Student: The target is a septum formation-related domain-containing protein from Nonomuraea, possibly just one domain of it.

Target sequence: MPRTTPRGLIAACLALVLSACGSSTPEPFTETLPPGAEQRHATQLRPGDCLVSIPDDLIATLVPCGNPHAAEFAMIYVVPEGAWPGSAQAVRLAKSFCAPRMRVKPSRRNEVAVSALPPLEGDWPRHRTAYCLAAARHGQLVGRVLD

Starting minibinder: NNDFSEKFFDIVLALLLEFGKKYNPKNLESIFEYLKKVKKKGFSSKQFKYIVDVFYDYYIQRYFPKESYEEFLEEAEEKLDISYLLRR

Co-folded model of the target and the binder:
């Protein structure tokens, strides 16, 4: 399920009173990132960033593009104002925008399908952005696939 | 059709790319100065609001992460003279 407030990983406190807070919550999300990986919220993606996997939220794990990865970030599509379209419809709209505009290297076209991370229902309508990806059709990608 | 044709979306992408090539996205005033120029191109009210939203999503969230959407809109209302557009 998508989160309602992806931006505010606000201090979630907790097992508080009994435990010392000194070094208490050292690992809020993940402590087992692969070597060389970096987590980044989708709002901070740059074109050409390589994602090790396609997340089901807006938290991407980036790796160097020379390493195996599931997708490369291409561009954003902002859904126009209106009622929440649903995640599936937001993905369809983003793919329609991005497919003719995504510049896949000619030699890599058969490796790539258009995908997108949709906006989260909990962020609607304040954040209406979908994030278009060049995703591996099979297995994983190595190297950049977008111009 | 409506205000959001394929041609309009191509124009929006071109505006984003032009700004990124010719202007300093780390300077908030550069973003507003560019948006003032864009306003003069004669987009409909809905189209211009969309362009402002795209610049927020693409540049403001990236380079000014402490600025909320509400804070950005308040400044945009003042600097771009569009308060009637942003409330609806």
């Amino acid at each position: 399920m998508p989160r309602t407030t992806p931006r505010g990983l606000i201090a979630a406190c907790l097992a508080l009173v009994l435990s010392a807070c000194g070094s208490s919550t050292p690992e809020p999300f993940t402590e087992t990132l692969p070597p060389g990986a970096e987590q980044r919220h989708a709002t901070q993606l740059r074109p050409g960033d390589c994602l090790v996997s396609i997340p089901d939220d807006l938290i991407a794990t980036l790796v160097p593009c020379g390493n195996p990865h599931a997708a490369e970030f291409a561009m954003i599509y902002v859904v126009p104002e209106g009622a929440w379209p649903g995640s599936a419809q937001a993905v369809r709209l983003a793919k329609s925008f991005c497919a003719p505009r995504m510049r896949v290297k000619p030699s890599r076209r058969n490796e790539v399908a258009v995908s997108a991370l949709p906006p989260l229902e909990g962020d609607w309508p304040r954040h209406r952005t979908a994030y278009c990806l060049a995703a591996a059709r099979h297995g994983q990608l190595v190297g950049r696939v977008l111009d | 059709n409506n205000d959001f044709s394929e041609k309009f979306f191509d124009i929006v992408l071109a505006l984003l790319l032009e700004f990124g090539k010719k202007y300093n996205p780390k300077n908030l005033e550069s973003i507003f100065e560019y948006l003032k120029k864009v306003k003069k191109k004669g987009f409909s009210s809905k189209q211009f609001k969309y362009i402002v939203d795209v610049f927020y999503d693409y540049y403001i969230q990236r380079y000014f992460p402490k600025e909320s959407y509400e804070e950005f809109l308040e400044e945009a209302e003042e600097k771009l003279d569009i308060s009637y557009l942003l409330r609806r």

Tutor: The structures and binding effects we discuss may be plausible, but all are computed rather than measured.

Student: The binder's Lys49 forms a salt bridge with the target's Glu81 and sits near its Arg128. Before I put K49H on the order sheet, does it hurt binding?

Tutor: Yes, predicted binding suffers. The variant finds no reliable placement on the target, so its contacts are unknown. Histidine is shorter and mostly uncharged, and probably cannot replace the salt bridge. We keep Lys49.

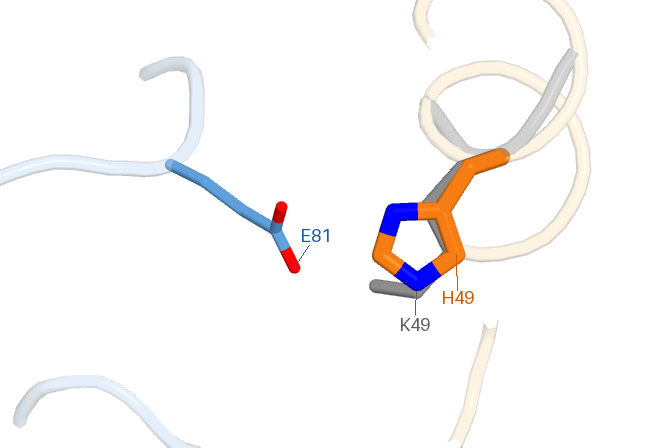
K49H overlaid on the earlier pose beside the target's Glu81, with the old side chain gray, the new one orange and target residues blue. Only one of the repeated predictions is pictured each time, with dashes for its possible hydrogen bonds; the discussion ignores those that don't recur across predictions.

Student: Phe4, in a binder loop, rests against the target's Pro80. Does F4L improve complementarity?

Tutor: No, modelled binding worsens, and how the variant docks is uncertain. Leucine may cover the proline ring less well, though that is only a guess. The starting sequence remains the working design.

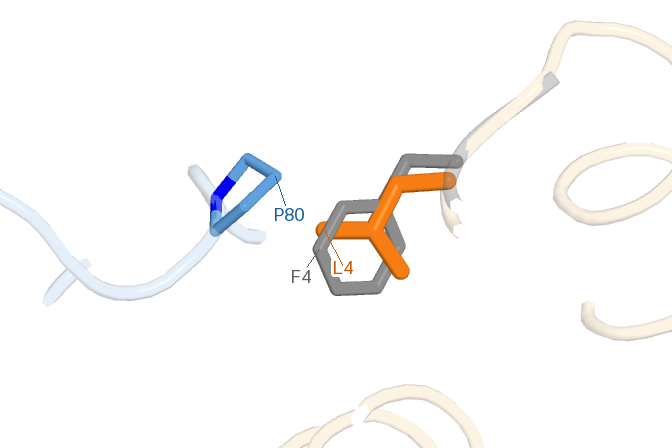
F4L overlaid on the earlier pose, with the target's Pro80.

Student: Asp57, in the binder's third helix, touches the target's Val78 and hydrogen-bonds to its Thr129. True or false: D57Q strengthens binding.

Tutor: True, predicted binding improves greatly. Gln57 keeps those contacts, lies against the target's His127 and Arg128, and hydrogen-bonds to the backbone of Arg126 and Arg128. The binder's Arg62 also gains a hydrogen bond with the target's Gln44. Glutamine reaches farther and can both donate and accept hydrogen bonds, which likely suits this loop's backbone. This becomes the working design.

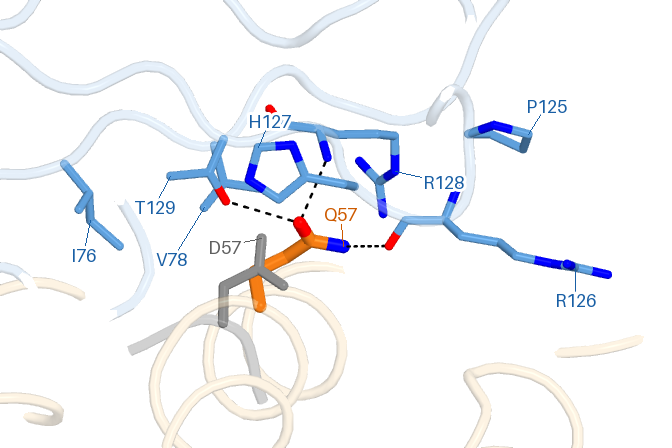
D57Q with the target's Val78 and its stretch from Pro125 to Thr129.

Student: So the binder's Gln57 now both touches that target loop and bonds to it. Would Q57L hurt?

Tutor: Yes, binding is expected to suffer. Leu57 still touches the target's Val78 and His127, but its hydrogen bonds are gone, as is the one from the binder's Tyr63 to the target's Arg46. Nonpolar contact alone appears insufficient here, so Gln57 stays.

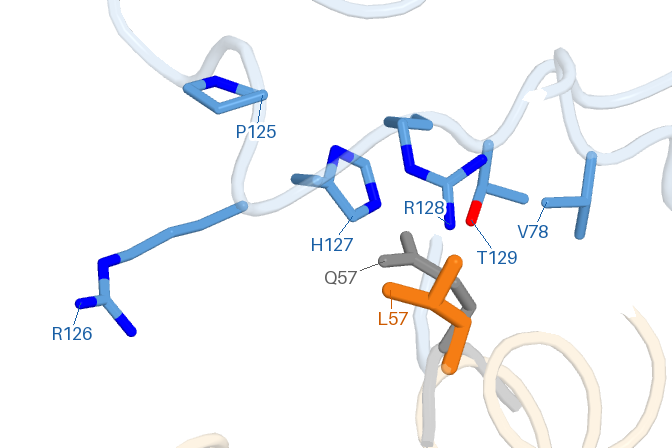
Q57L with the target's Val78, Arg126, His127, Arg128 and Thr129.

Student: The binder's Ile82 sits in a loop, with no lasting target contact. Does I82V improve the fit?

Tutor: No, computed binding is about the same, and we keep Ile82. Valine stays clear of the target too. The bond from the binder's Tyr63 to the target's Arg46 vanishes here as well, which suggests its loss is not what hurts Q57L.

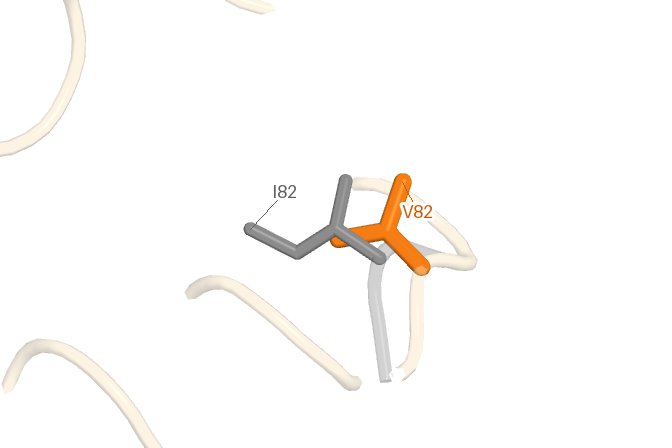
I82V, with no target residue near enough to draw.

Student: Leu13, in the binder's first helix, leans on the target's Phe97. True or false: L13Y strengthens binding.

Tutor: True, predicted binding improves. Tyr13 retains Phe97, adds the target's Ile76 and hydrogen-bonds to the backbone of its Val78. The ring probably covers more nonpolar surface while the hydroxyl reaches the strand. L13Y joins D57Q in the working design.

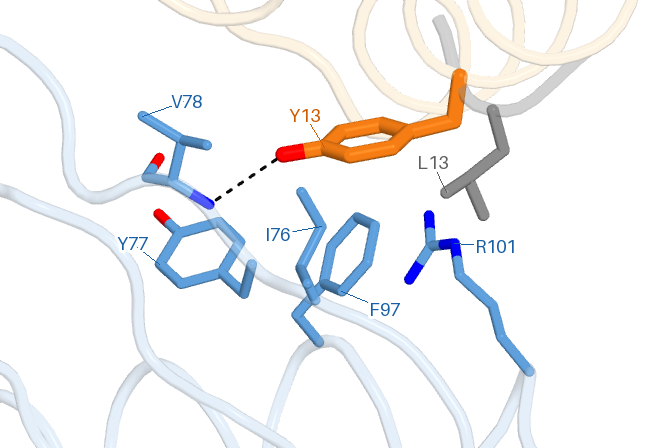
L13Y with the target's Ile76, Tyr77, Val78, Phe97 and Arg101.

Student: The binder's Arg62 hydrogen-bonds to the backbone of the target's Thr43, Gln44 and Leu45, but sits near the like-charged Arg46. Before I order R62F, does it hurt binding?

Tutor: Yes, modelled binding suffers. Phe62 lies against the target's Gln44 and Arg46, but makes no hydrogen bonds. The binder's Tyr58 gains a backbone bond with Arg46, while its Gln57 loses its packing with the target's Arg128. Arginine's bonds seem to outweigh any repulsion, so we keep it.

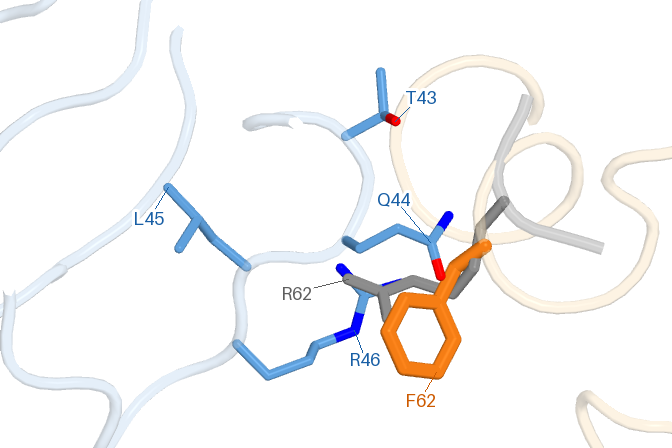
R62F with the target's Thr43, Gln44, Leu45 and Arg46.

Student: The binder's Glu6 forms a salt bridge with the target's Arg101. Does E6Q improve complementarity?

Tutor: No, predicted binding is essentially unchanged. Gln6 hydrogen-bonds to Arg101 instead, and the binder's Asp10 still offers that arginine a negative charge, which may explain the tolerance. The working design keeps Glu6.

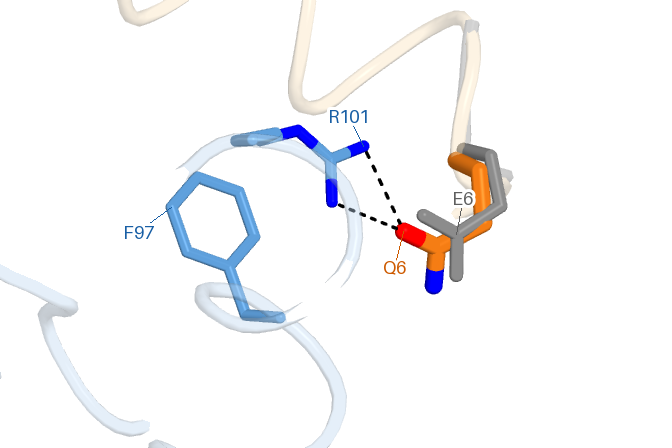
E6Q with the target's Phe97 and Arg101.

Student: Back to the binder's Gln57, bonded to the target's Thr129 and the backbone of Arg126 and Arg128. True or false: Q57E strengthens binding.

Tutor: False; binding is predicted to weaken. Glu57 touches the target's Val78 and bonds to His127 and Thr129, but loses those backbone bonds. The binder's Asp53 and Arg62 shed some contacts too. Glutamate has glutamine's length but cannot donate hydrogen bonds when charged. Alongside aspartate and leucine, this points to the amide as the useful feature, and Gln57 stays.

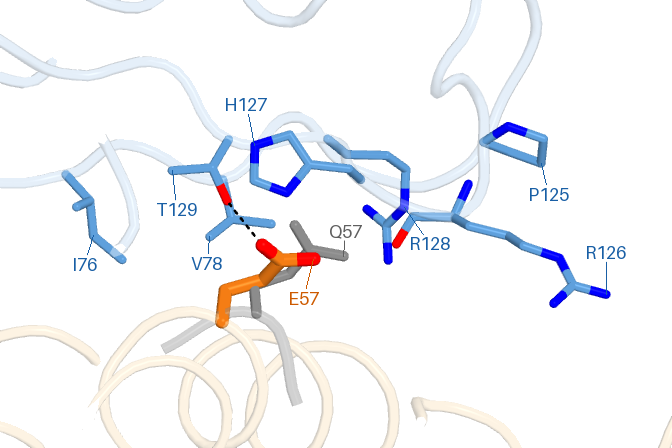
Q57E with the target's Val78, Arg126, His127, Arg128 and Thr129.

Student: The binder's Tyr50 sits against the target's Val78 and Pro80 and hydrogen-bonds to the Val78 backbone. Would Y50I hurt?

Tutor: Yes, predicted binding suffers badly, and no trustworthy arrangement of the complex emerges. Isoleucine has neither the broad ring nor the hydroxyl. Both may matter, and this edit cannot separate them. We keep Tyr50.

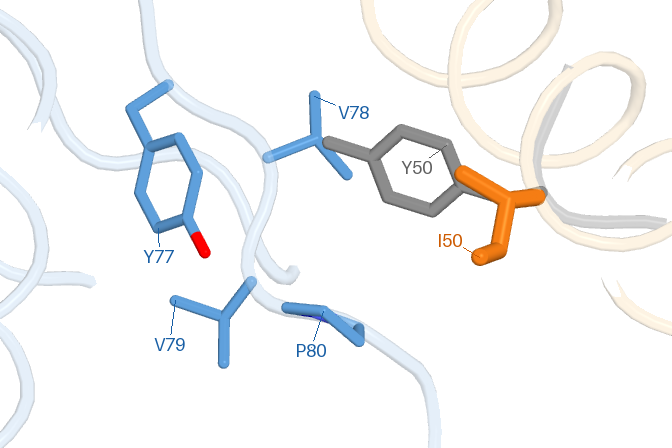
Y50I overlaid on the earlier pose, with the target's Tyr77, Val78, Val79 and Pro80.

Student: The binder's Phe4 still rests on the target's Pro80. With Gln57 and Tyr13 in place, does F4L improve the fit?

Tutor: No, modelled binding is about unchanged. This time the complex holds, with Leu4 against Pro80. The same edit hurts the starting design, so the added contacts elsewhere perhaps make the ring dispensable. With nothing gained, Phe4 stays.

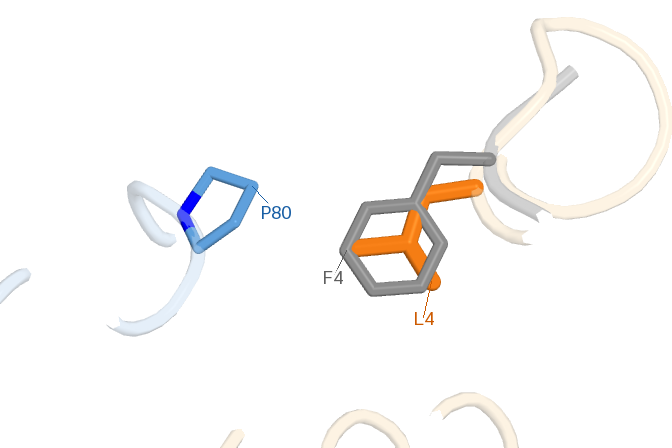
F4L with the target's Pro80.

Student: Val38, in the binder's second helix, has no steady contact with the target. True or false: V38I strengthens binding.

Tutor: False; computed binding is essentially the same. Ile38 also stays off the interface, and its extra carbon seems to be tolerated. The working design is unchanged.

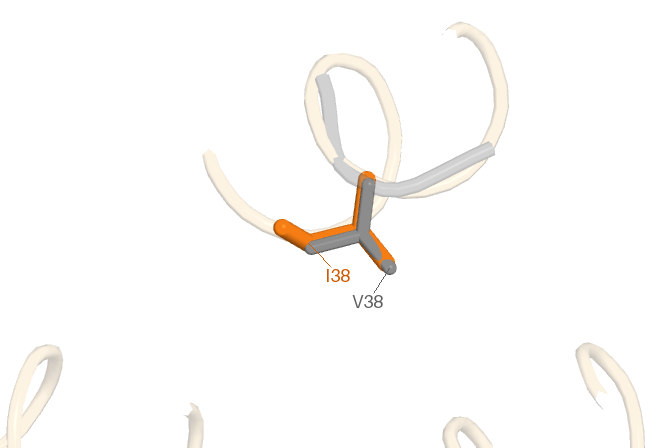
V38I, with no target residue within drawing range.

Student: The binder's Asp53 nestles against the target's Arg128 in a salt bridge, close to the like-charged Glu81. Before D53E goes on the order sheet, does it hurt?

Tutor: Yes, predicted binding suffers greatly. Glu53 keeps the salt bridge but not the close fit. The binder's Gln57 loses both its packing and its backbone bond with Arg128, and its Arg62 loses the bond to the target's Thr43. The longer side chain probably unsettles this network even though the charge is preserved. We keep Asp53.

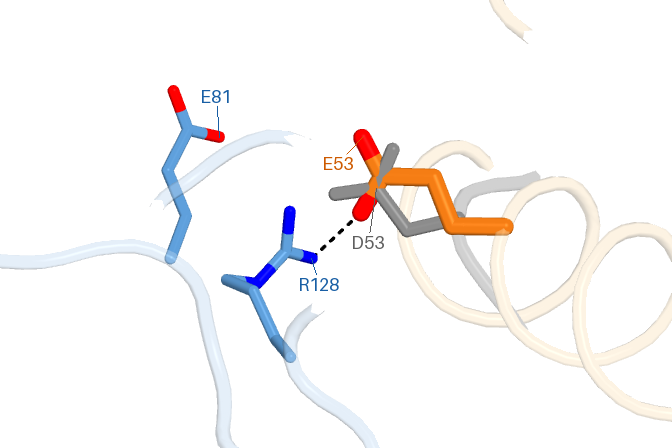
D53E with the target's Glu81 and Arg128.

Student: Leu86, in the binder's tail, makes no persistent target contact. Does L86R improve complementarity?

Tutor: No, binding is expected to worsen. Arg86 makes no steady contact either, so the contacts do not explain this result. Leu86 stays.

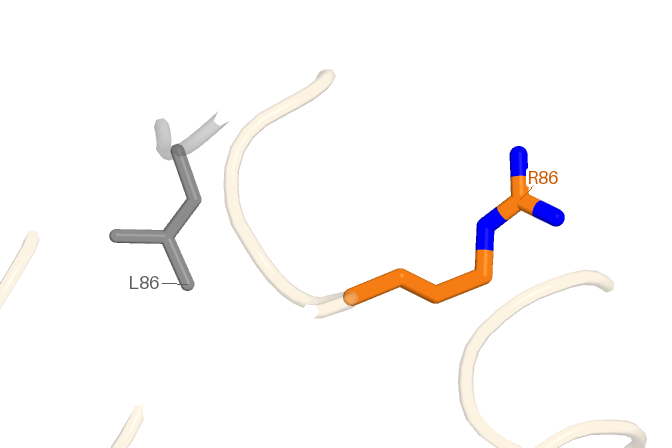
L86R with the old binder overlaid on the new pose and no target residue close enough to draw.

Student: The binder's Arg62 still bonds to the target's backbone from Thr43 to Leu45, near the positive Arg46. True or false: R62D strengthens binding.

Tutor: False; modelled binding gets weaker. Asp62 only grazes the target's Thr43 and Gln44. The binder's Tyr58 gains contact with Arg46, but its Asp53 and Gln57 lose their packing with the target's Arg128. Like phenylalanine, aspartate cannot donate side-chain hydrogen bonds to that backbone, which likely matters more than opposing Arg46's charge. We keep Arg62.

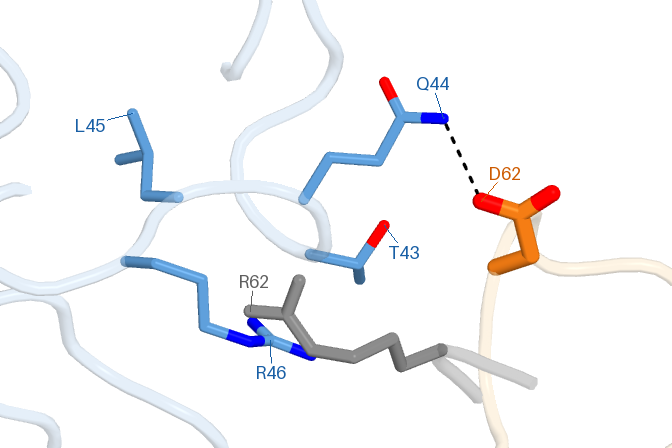
R62D with the target's Thr43, Gln44, Leu45 and Arg46.

Student: The binder's Phe9 lies against the target's Tyr77 and Phe97. Would F9L hurt binding?

Tutor: No, it is actually predicted to help. Leu9 keeps Phe97 and gives up Tyr77, while the binder's Lys49 settles against the target's Glu81 and comes near Arg128. A smaller side chain may seat more easily one helical turn from the binder's bulky Tyr13, though the contacts do not establish that. F9L enters the working design.

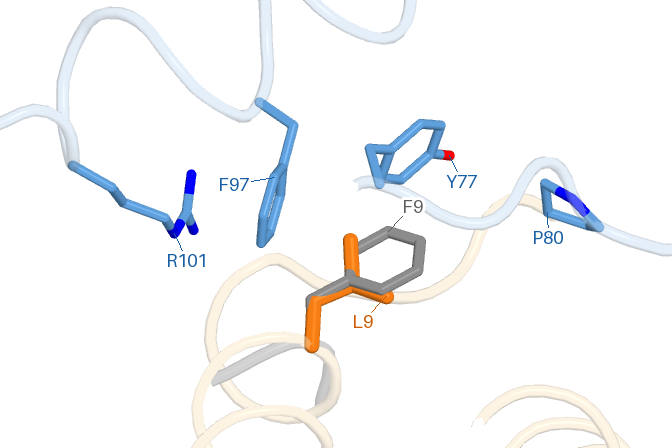
F9L with the target's Tyr77, Pro80, Phe97 and Arg101.

Student: The binder's Lys49 now lies along the target's Glu81 as well as forming the salt bridge, with Arg128 nearby. Does K49Y improve the fit?

Tutor: No, predicted binding is much worse. Tyr49 touches Glu81 but cannot form a salt bridge. The binder's Asp53 loses its packing with the target's Arg128, and its Gln57 loses a bond to the Thr129 backbone. Histidine also fares worse than lysine here, so the positive charge probably matters. Lys49 stays.

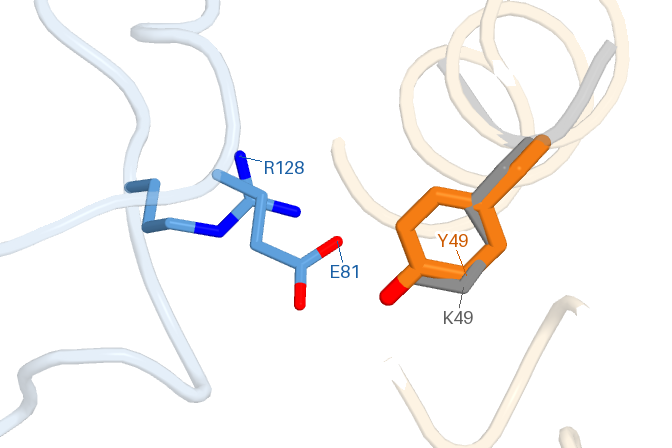
K49Y with the old binder overlaid on the new pose, beside the target's Glu81 and Arg128.

Student: Which design is best overall?

Tutor: The one carrying F9L+L13Y+D57Q. It is predicted to bind far better than the start, with a confidently modelled interface.

Final sequence: NNDFSEKFLDIVYALLLEFGKKYNPKNLESIFEYLKKVKKKGFSSKQFKYIVDVFYQYYIQRYFPKESYEEFLEEAEEKLDISYLLRR

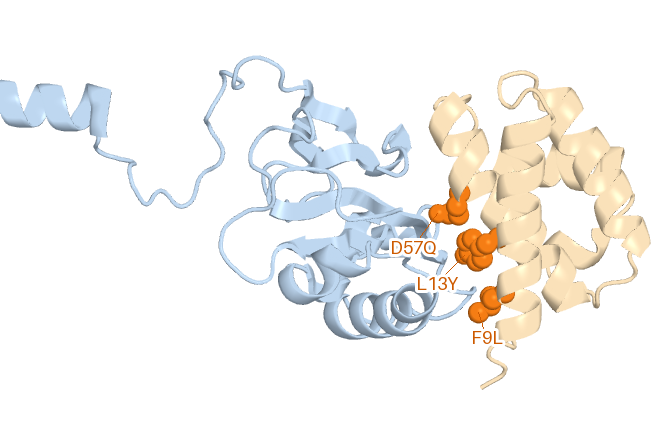
The whole final complex, with the target pale blue, the binder pale orange and the side chains that differ from the start as orange spheres.

Student: What does this target want from a binder?

Tutor: The predictions favor side chains that hydrogen-bond to its exposed backbone, supported by nonpolar contact. Glutamine at binder position 57 gives the largest gain, engaging the target from Arg126 to Thr129. Tyrosines at binder positions 13 and 50 bond to the target's Val78 backbone while covering Ile76, Phe97 and Pro80 between them. Arginine at binder position 62 engages the target's backbone from Thr43 to Leu45.

They also favor well-fitted charges: the binder's Lys49 opposite the target's Glu81, and its short Asp53 opposite Arg128. With Tyr13 present, leucine is preferred to phenylalanine at binder position 9, against the target's Phe97. Binder position 6 tolerates glutamine, and position 4 tolerates leucine only in the improved design.

The changes they disfavor in the binder are an acid or leucine at 57, phenylalanine or aspartate at 62, histidine or tyrosine at 49 and, for unclear reasons, arginine at 86. Along with tyrosine at 49, the largest predicted losses come from replacing Tyr50 with isoleucine and lengthening Asp53 to glutamate.